The binder lies against a mixed surface of the target, a Nudix hydrolase domain-containing protein from the Parcubacteria group, where an oily center is ringed by charged residues. The structures and outcomes below are all computed; no experiment has tested them.

Target sequence: MKSYTLGFVFNTDLSKVLLMEKQHPDWQRGKYNGIGGKIEEGEESRACIVREIEEESGLSTEEADWIYIGVLKAEEYVVDVYALVYMGARTDAVTTTDERVEWFSTVSLPDKVIPNLRWMVPFALDKITNKEVRHFMAEYP

Starting binder, a nanobody: QVQLVESGGGLVQPGRSLRLSCAASGYFSSIRLMAWYRQAPGKQRELVASILDTGKSGYADSVKGRFTISRDNGKNTVYLQMNSLKPEDTAVYYCNVIGNEYWGQGTQVTVSS

Backbone model:
Amino acid sequence: MKSYTLGFVFNTDLSKVLLMEKQHPDWQRGKYNGIGGKIEEGEESRACIVREIEEESGLSTEEADWIYIGVLKAEEYVVDVYALVYMGARTDAVTTTDERVEWFSTVSLPDKVIPNLRWMVPFALDKITNKEVRHFMAEYP
Amino acid sequence: QVQLVESGGGLVQPGRSLRLSCAASGYFSSIRLMAWYRQAPGKQRELVASILDTGKSGYADSVKGRFTISRDNGKNTVYLQMNSLKPEDTAVYYCNVIGNEYWGQGTQVTVSS
Repeated sequence: MKSYTLGFVFNTDLSKVLLMEKQHPDWQRGKYNGIGGKIEEGEESRACIVREIEEESGLSTEEADWIYIGVLKAEEYVVDVYALVYMGARTDAVTTTDERVEWFSTVSLPDKVIPNLRWMVPFALDKITNKEVRHFMAEYP
Repeated sequence: QVQLVESGGGLVQPGRSLRLSCAASGYFSSIRLMAWYRQAPGKQRELVASILDTGKSGYADSVKGRFTISRDNGKNTVYLQMNSLKPEDTAVYYCNVIGNEYWGQGTQVTVSS
């Protein structure tokens, strides 16, 4: 069982979301996804998203800043999904790897997003704006 | 649905202070993110400051160090403390829940000698 995190970072008025143009793995190449990665041995899920966001975008965040929004479950993997409202400047986010990071309109996502972003991003916005929204669970083969 | 009423505006001299209030009703306790905006004559409405239910806040560059947004969840109220006011701060000030389409009448702030 492989465990991952996935994070969606929004700006202060929720008009923009930070996405990454993927180069790895091959099936994601050239498509946009949130920022995340594999949870390391002995690492807590929230510590993982804090580490991954900093490594891949340069943003410093705290575990308490991340809102858990749901989970993607499959037979061989689990992805914990988080959202964050970044209260600093959007220019604080920078490309640090071969996978470019970029801010996109939350109401006009790029054509080449991983398809489940088209429901996860709106769900994240719903949960950010309303504390009564619970988390989702989505199952994959 | 939330109803918002802004107050506390006025005419003040440069260098003085004002405190704006935004009284909210309805589902305030469910709201994570609130903001103050302003609109000067002939200009588009712009974000001034925003605040999360945790108290973490963000500011437009033009007001950093001079304005402070705060929030009292027990009173369903958001505040904007405006210090060291300048003529360019002259505008109608609005509060809103991020993502809400409806705007109140706002409160006029005029900074002039």

Numbering runs sequentially along each chain. The target's L14, I67, V85, M87 and I128 supply the oily center, and its D65, K127, K131 and E132 supply charge around it. In the starting design, CDR1 places S30 by the target's K131 and E132, R32 over I67, I128 and K131, and L33 on L14. In CDR2, L52 meets the target's V85 and M87, while D53 and K56 form salt bridges with K131 and D65. In CDR3, I98 rests on the target's D13 and L14.

### Round 1: S30W and N100Y

The swaps are S30W in CDR1 and N100Y in CDR3. S30 shares a backbone-backbone hydrogen bond with the target's K131 and also hydrogen-bonds to E132; N100 has no steady contact. The pair is predicted to improve binding by a large margin, and both swaps are carried forward. W30 keeps the backbone bond and lies against the target's N130 and E132, Y100 reaches T129, and the binder's Y27 now contacts and hydrogen-bonds to E132. Larger aromatic side chains probably cover more surface, though the two effects cannot be separated.

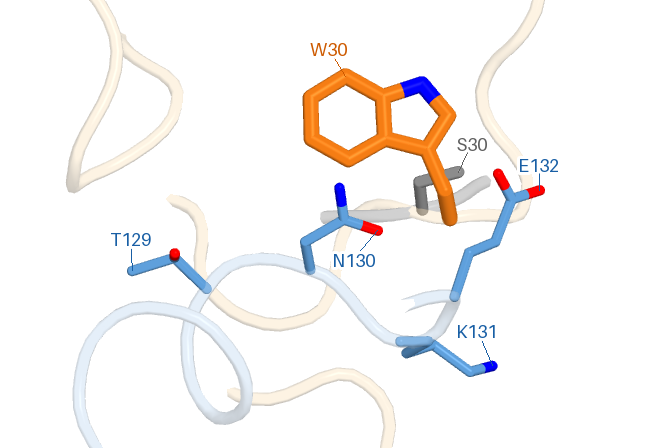
Close-up of S30W, with the old side chain in gray, the new one in orange and the target's T129, N130, K131 and E132 in blue. Here and below, any dashes link polar atoms that lie close in one sampled model; only those that persist from model to model count as bonds in the text.

### Round 2: L52F

The swap is L52F in CDR2, where L52 sits against the target's V85 and M87. On this background it is predicted to impair binding, and L52 stays. F52 touches the same two target residues, but the binder's L33 loses its contact with L14. The bulkier ring may disturb its neighbors, since its own contacts look no poorer.

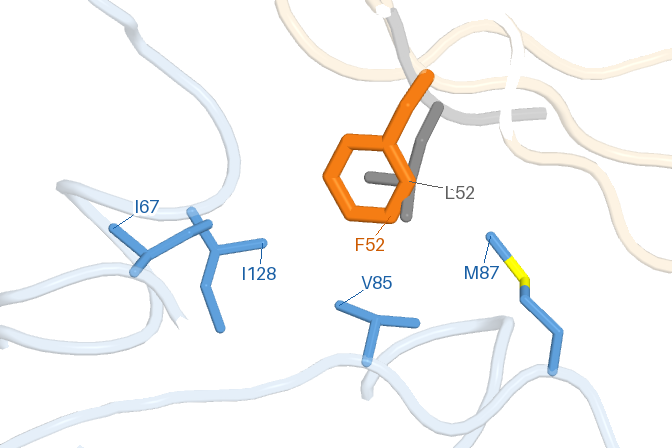
Close-up of L52F beside the target's I67, V85, M87 and I128.

### Round 3: Y27R, I51W and I98N

This round combines Y27R in CDR1, I51W in CDR2 and I98N in CDR3. Y27 contacts and hydrogen-bonds to the target's E132, I51 is only marginally near M87, and I98 covers D13 and L14. Together the swaps are predicted to impair binding severely, and the best design so far is unchanged. The binder is no longer placed reliably, so there are no new contacts to read. Polar N98 is a poor match for oily L14 and may contribute, but the blame cannot be divided.

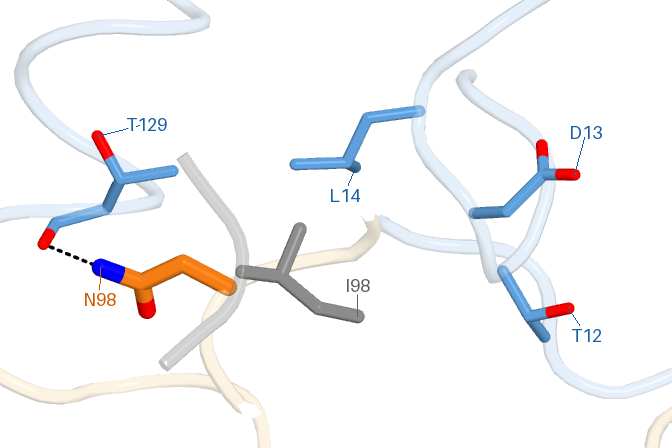
Close-up of I98N near the target's T12, D13, L14 and T129.

### Round 4: I98A

Here I98A is tested alone, in place of a side chain that covers the target's D13 and L14. It is predicted to impair binding by a large margin, so I98 remains. A98 still meets L14 but not D13, and contacts from Y27 to E132 and from Y100 to T129 also disappear. The likely reason is size: alanine leaves much less oily surface.

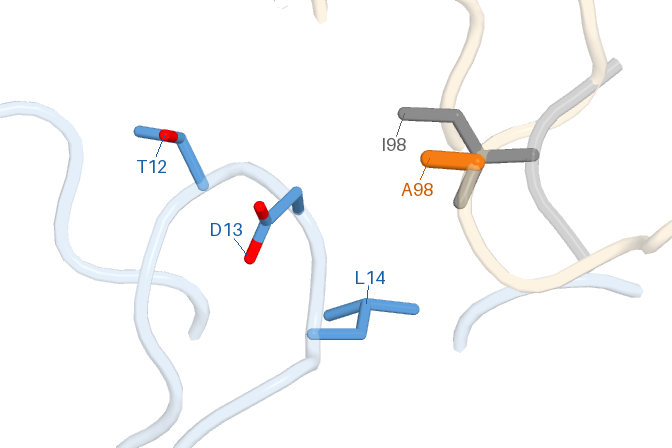
Close-up of I98A near the target's T12, D13 and L14.

### Round 5: K56R and S57T

Both swaps are in CDR2: K56R and S57T. K56 forms a salt bridge with the target's D65, and S57 only grazes M87. The pair is predicted to impair binding and is not kept. R56 preserves the salt bridge, and T57 stays at the edge of M87. The listed contacts do not explain the loss, nor do they show which swap causes it.

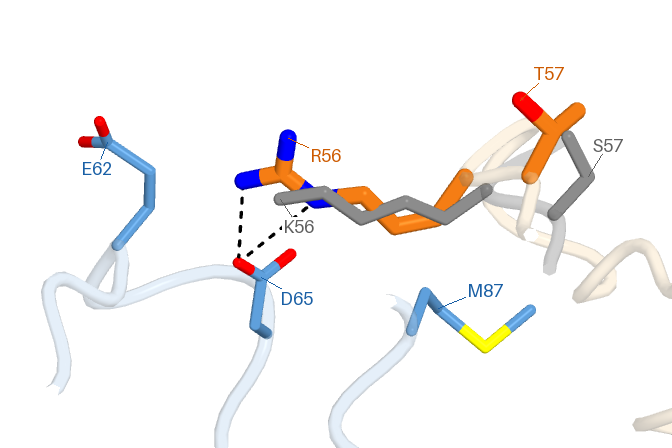
Close-up of K56R and S57T with the target's E62, D65 and M87.

### Round 6: I98V

I98V trims the CDR3 side chain that covers the target's D13 and L14. It is predicted to leave binding essentially unchanged, and the best design so far keeps I98. V98 holds both contacts; elsewhere R32 gains contact with T129 while D53 loses its packing against K131. Valine is slightly smaller but still oily, which probably suffices for L14.

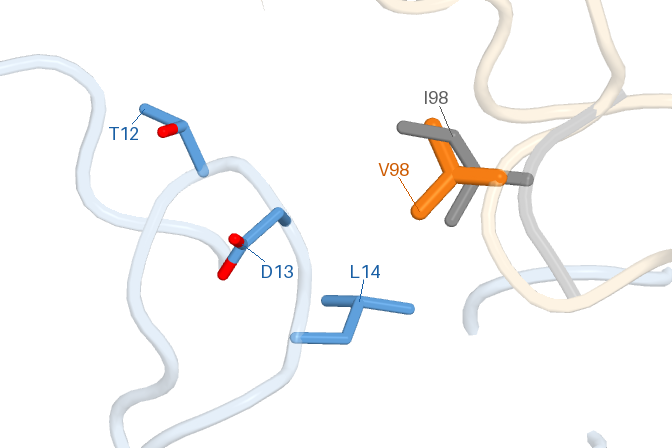
Close-up of I98V near the target's T12, D13 and L14.

### Round 7: L33Y, K56R and E101D

Three swaps arrive together: L33Y in CDR1, K56R in CDR2 and E101D in CDR3. L33 touches only the target's L14, K56 pairs with D65, and E101 has no steady contact. The set is predicted to improve binding, and all three swaps are carried forward. Y33 spreads over L14, T12, V85 and M87, and its side chain hydrogen-bonds to the backbone of T12. R56 keeps the D65 salt bridge, adds a side-chain hydrogen bond to the backbone of V85 and reaches M87; D101 still touches nothing steadily. Tyrosine's mix of ring and hydroxyl plausibly suits this half-oily, half-polar spot, but no single swap can claim the gain.

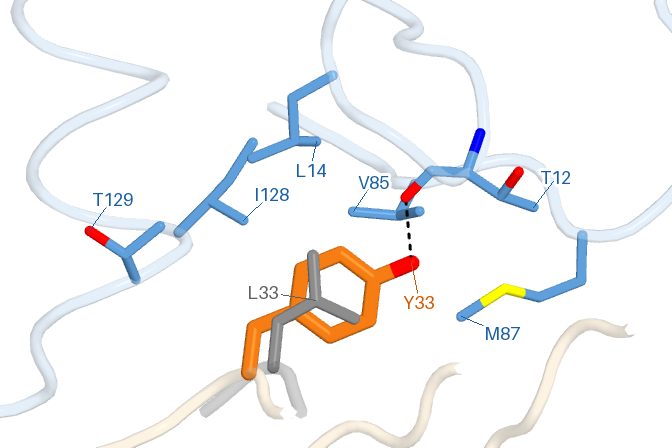
Close-up of L33Y among the target's T12, L14, V85, M87, I128 and T129.

### Round 8: D53Q, S57L and I98N

The swaps are D53Q and S57L in CDR2 with I98N in CDR3. D53 and S57 are marginal neighbors of the target's K131 and M87, while I98 lies on L14. The trio is predicted to impair binding severely, and none is kept. No dependable arrangement at the site remains to inspect. Q53 gives up a negative charge near K131 and N98 gives up an oily contact, either of which could hurt.

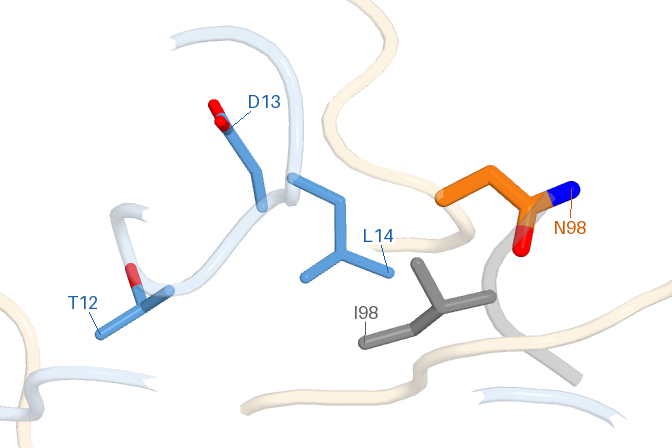
Close-up of I98N near the target's T12, D13 and L14.

### Round 9: R32Q

R32Q changes a central CDR1 residue. R32 lies across the target's I67, I128, T129 and K131, its side chain hydrogen-bonds to the backbones of K127 and I128, and its own backbone bonds to that of T129. The swap is predicted to impair binding by a large margin, and R32 stays. The binder's placement becomes unreliable. Glutamine is shorter and probably cannot span the same contacts, even though arginine's positive charge sits near that of the target's K127.

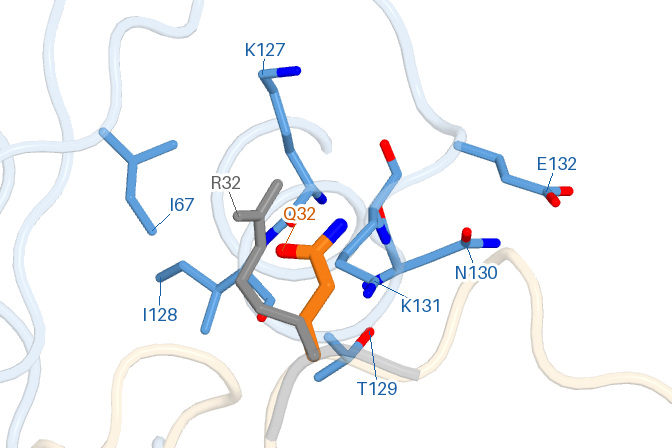
Close-up of R32Q, laid onto the earlier design's pose, with the target's I67, K127, I128, T129, N130, K131 and E132.

### Round 10: W30R, Y33L and R56K

This round tests W30R, Y33L and R56K together. W30 covers the target's N130 and E132, Y33 spans T12, L14, V85 and M87, and R56 joins D65, M87 and the backbone of V85. The combination is predicted to impair binding severely, so the best design so far stands. R30 loses N130, and L33 retreats to L14 alone. K56 gains a salt bridge with E62 while keeping the one with D65, yet this does not rescue the design. Leucine's lack of a hydroxyl and ring is a plausible part of the loss, not a proven sole cause.

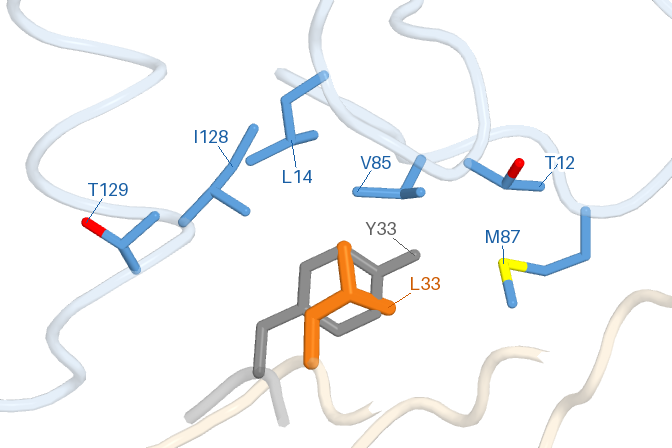
Close-up of Y33L among the target's T12, L14, V85, M87, I128 and T129.

### Round 11: L52F

L52F returns on a background that now has Y33, R56 and D101. Here L52 touches only the target's M87. The swap is predicted to improve binding, and F52 is carried forward. F52 covers V85, M87 and I128, although R32 loses its contact with I67. The larger aromatic side chain probably fills more of the oily surface, and its benefit appears to depend on the changed surroundings.

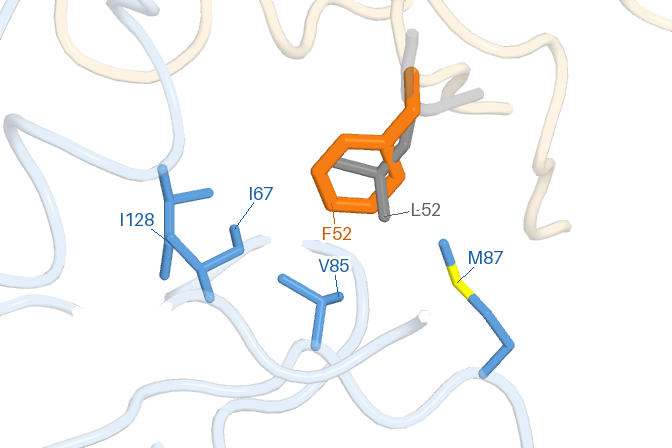
Close-up of L52F beside the target's I67, V85, M87 and I128.

### Round 12: Y33W

Y33W exchanges one aromatic residue for another. Y33 meets the target's L14, V85, M87 and I128, and its side chain hydrogen-bonds to the backbone of T12. The swap is predicted to impair binding by a large margin, and Y33 stays. W33 retains the oily contacts and touches T12, but the hydrogen bond is gone, as is R32's backbone bond to T129. Ring area alone therefore seems insufficient; the lost polar contact is a likely factor.

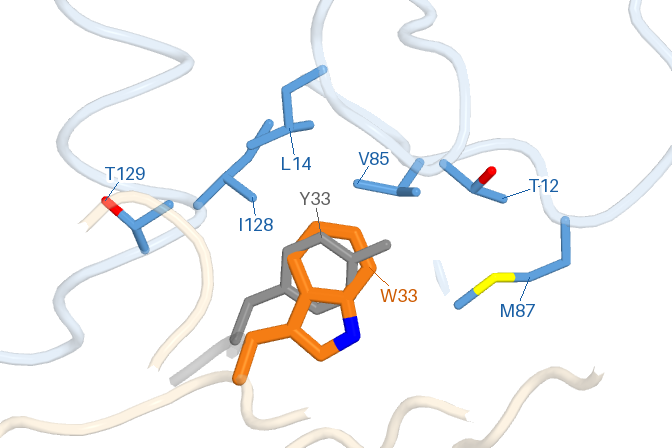
Close-up of Y33W among the target's T12, L14, V85, M87, I128 and T129.

### Round 13: G58S

G58S adds a small polar side chain at the end of CDR2, where G58 is only marginally near the target's M87. It is predicted to impair binding, and G58 remains. S58 actually gains contact with T12 and M87, and the binder's V97 reaches T129. These contacts do not account for the loss.

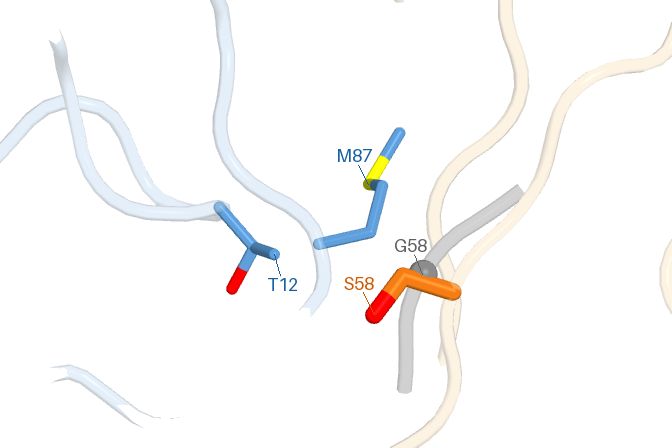
Close-up of G58S beside the target's T12 and M87.

### Round 14: Y33G

Y33G removes the side chain that covers the target's L14, V85, M87 and I128 and bonds to the backbone of T12. It is predicted to impair binding severely, so Y33 is retained. G33 makes no steady contact; F52 also loses I128, and D53 loses its salt bridge with K131. With no side chain, glycine can supply neither the oily cover nor the hydrogen bond, which probably explains much of the damage.

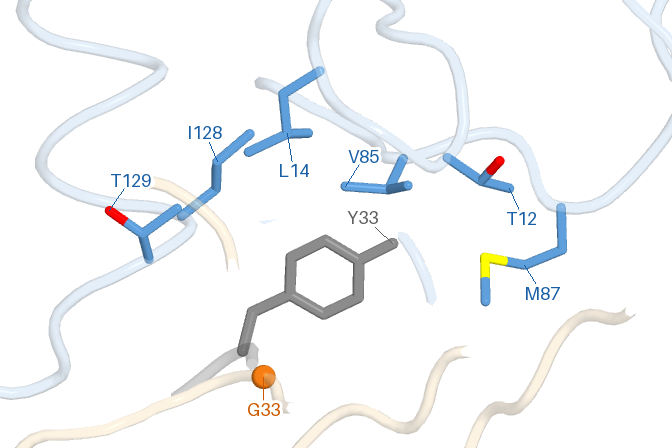
Close-up of Y33G among the target's T12, L14, V85, M87, I128 and T129.

### Round 15: F52L and R56I

The CDR2 swaps are F52L and R56I. F52 covers the target's V85, M87 and I128, while R56 forms a salt bridge with D65 and bonds to the backbone of V85. The pair is predicted to impair binding and is dropped. L52 loses I128. I56 still touches D65 and M87 but, being uncharged and nonpolar, cannot replace the salt bridge or hydrogen bond. Both changes may contribute.

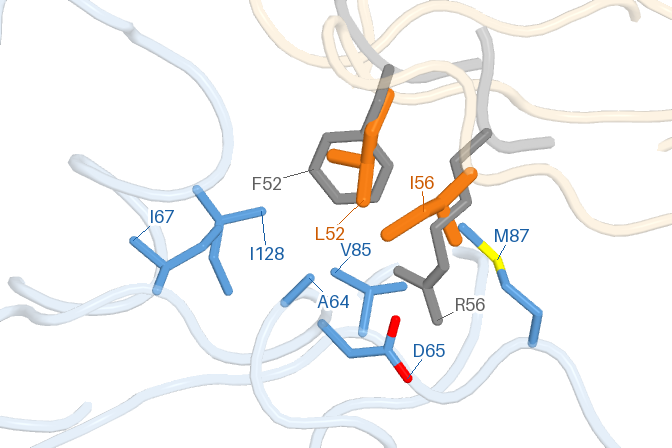
Close-up of F52L and R56I with the target's A64, D65, I67, V85, M87 and I128.

### Round 16: Y27N, Y33E and F52P

The swaps are Y27N, Y33E and F52P. They replace Y27 at the target's E132, Y33 across L14, V85, M87 and I128, and F52 over V85, M87 and I128. Together they are predicted to impair binding by a large margin, and all three original residues stay. The model offers no trustworthy placement. Putting a charged E33 against an oily surface is a plausible problem, but the three effects are inseparable.

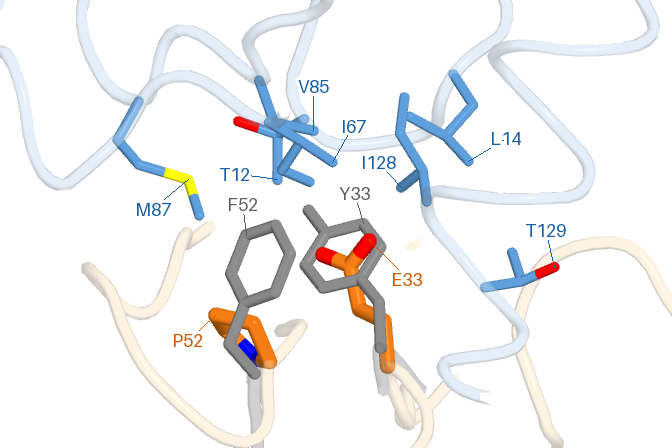
Close-up of Y33E and F52P, laid onto the earlier design's pose, with the target's T12, L14, I67, V85, M87, I128 and T129.

### Round 17: W30F, F52L and I98V

This round joins W30F, F52L and I98V. W30 lies on the target's N130 and E132, F52 covers V85, M87 and I128, and I98 meets L14. The set is predicted to impair binding and is not adopted. F30 loses N130, L52 keeps only M87, and V98 gains D13; Y27 also lets go of E132. Smaller side chains at positions 30 and 52 probably reduce coverage, with their shares unresolved.

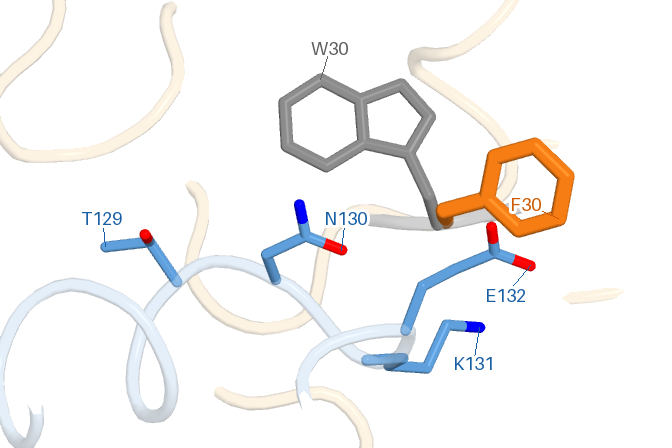
Close-up of W30F beside the target's T129, N130, K131 and E132.

### Round 18: W30H, S50N and I98N

The swaps are W30H in CDR1, S50N in CDR2 and I98N in CDR3. W30 covers the target's N130 and E132, S50 is marginally near T12 and M87, and I98 meets L14. Together they are predicted to impair binding severely, and the best design so far is kept. The binder again lacks a reliable position. Histidine is smaller than tryptophan, and asparagine is more polar than isoleucine; either change may matter.

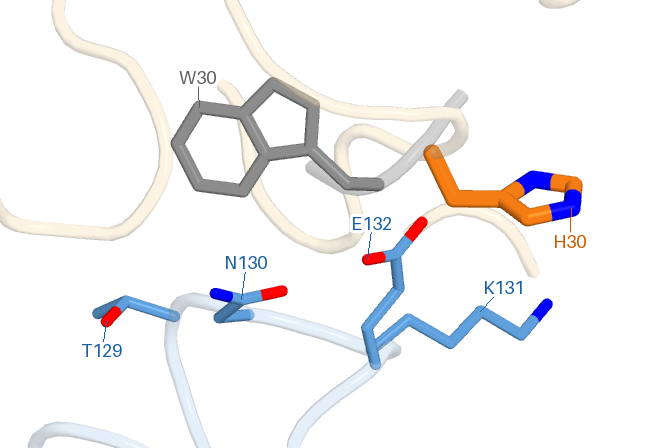
Close-up of W30H beside the target's T129, N130, K131 and E132.

### The best design and what the target favors

The best design overall is the one reached in round 11, carrying S30W, L33Y, L52F, K56R, N100Y and E101D. It is predicted to bind far better than the starting design.

Final binder sequence: QVQLVESGGGLVQPGRSLRLSCAASGYFSWIRYMAWYRQAPGKQRELVASIFDTGRSGYADSVKGRFTISRDNGKNTVYLQMNSLKPEDTAVYYCNVIGYDYWGQGTQVTVSS

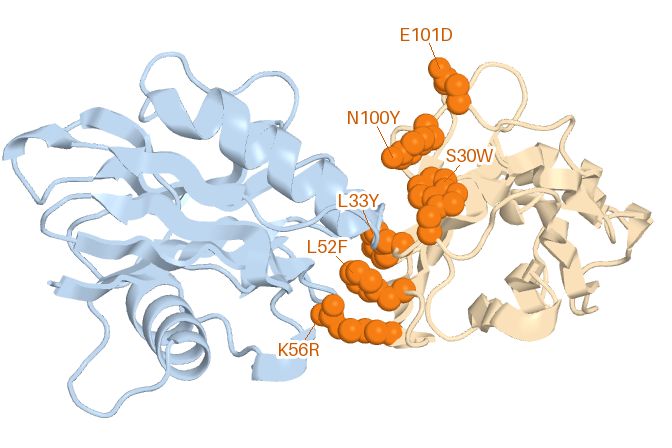
The whole final complex, with the target in pale blue, the binder in pale orange and the side chains that differ from the start as orange spheres.

The predictions favor a binder that covers the target's oily center while meeting its polar edges. Position 33 is the clearest case: tyrosine joins L14, V85, M87 and I128 to the backbone of T12, and tryptophan or glycine alone does much worse. Position 32 favors a long arginine across I128, T129 and K131; glutamine is a poor substitute.

Position 98 needs an oily side chain of sufficient size for L14. Valine alone matches isoleucine, alanine falls well short, and asparagine appears only in failed combinations. Position 52 favors phenylalanine over V85, M87 and I128, but only on the later background; the same swap fails earlier.

At position 30, the broad tryptophan beside N130 and E132 looks favorable, though every test there includes other swaps. Position 56 suits a basic side chain facing D65, but the preference for arginine over lysine is unproven. Y27 near E132 and D53 near K131 may help at the rim, again without isolated tests. Glycine is favored at position 58, for reasons the contacts do not reveal, and the separate value of Y100 and D101 remains open.

The main things to avoid are shrinking the oily contact at position 98, losing the tyrosine at 33 and shortening the arginine at 32. An added contact is not a reliable sign of predicted improvement, as G58S shows.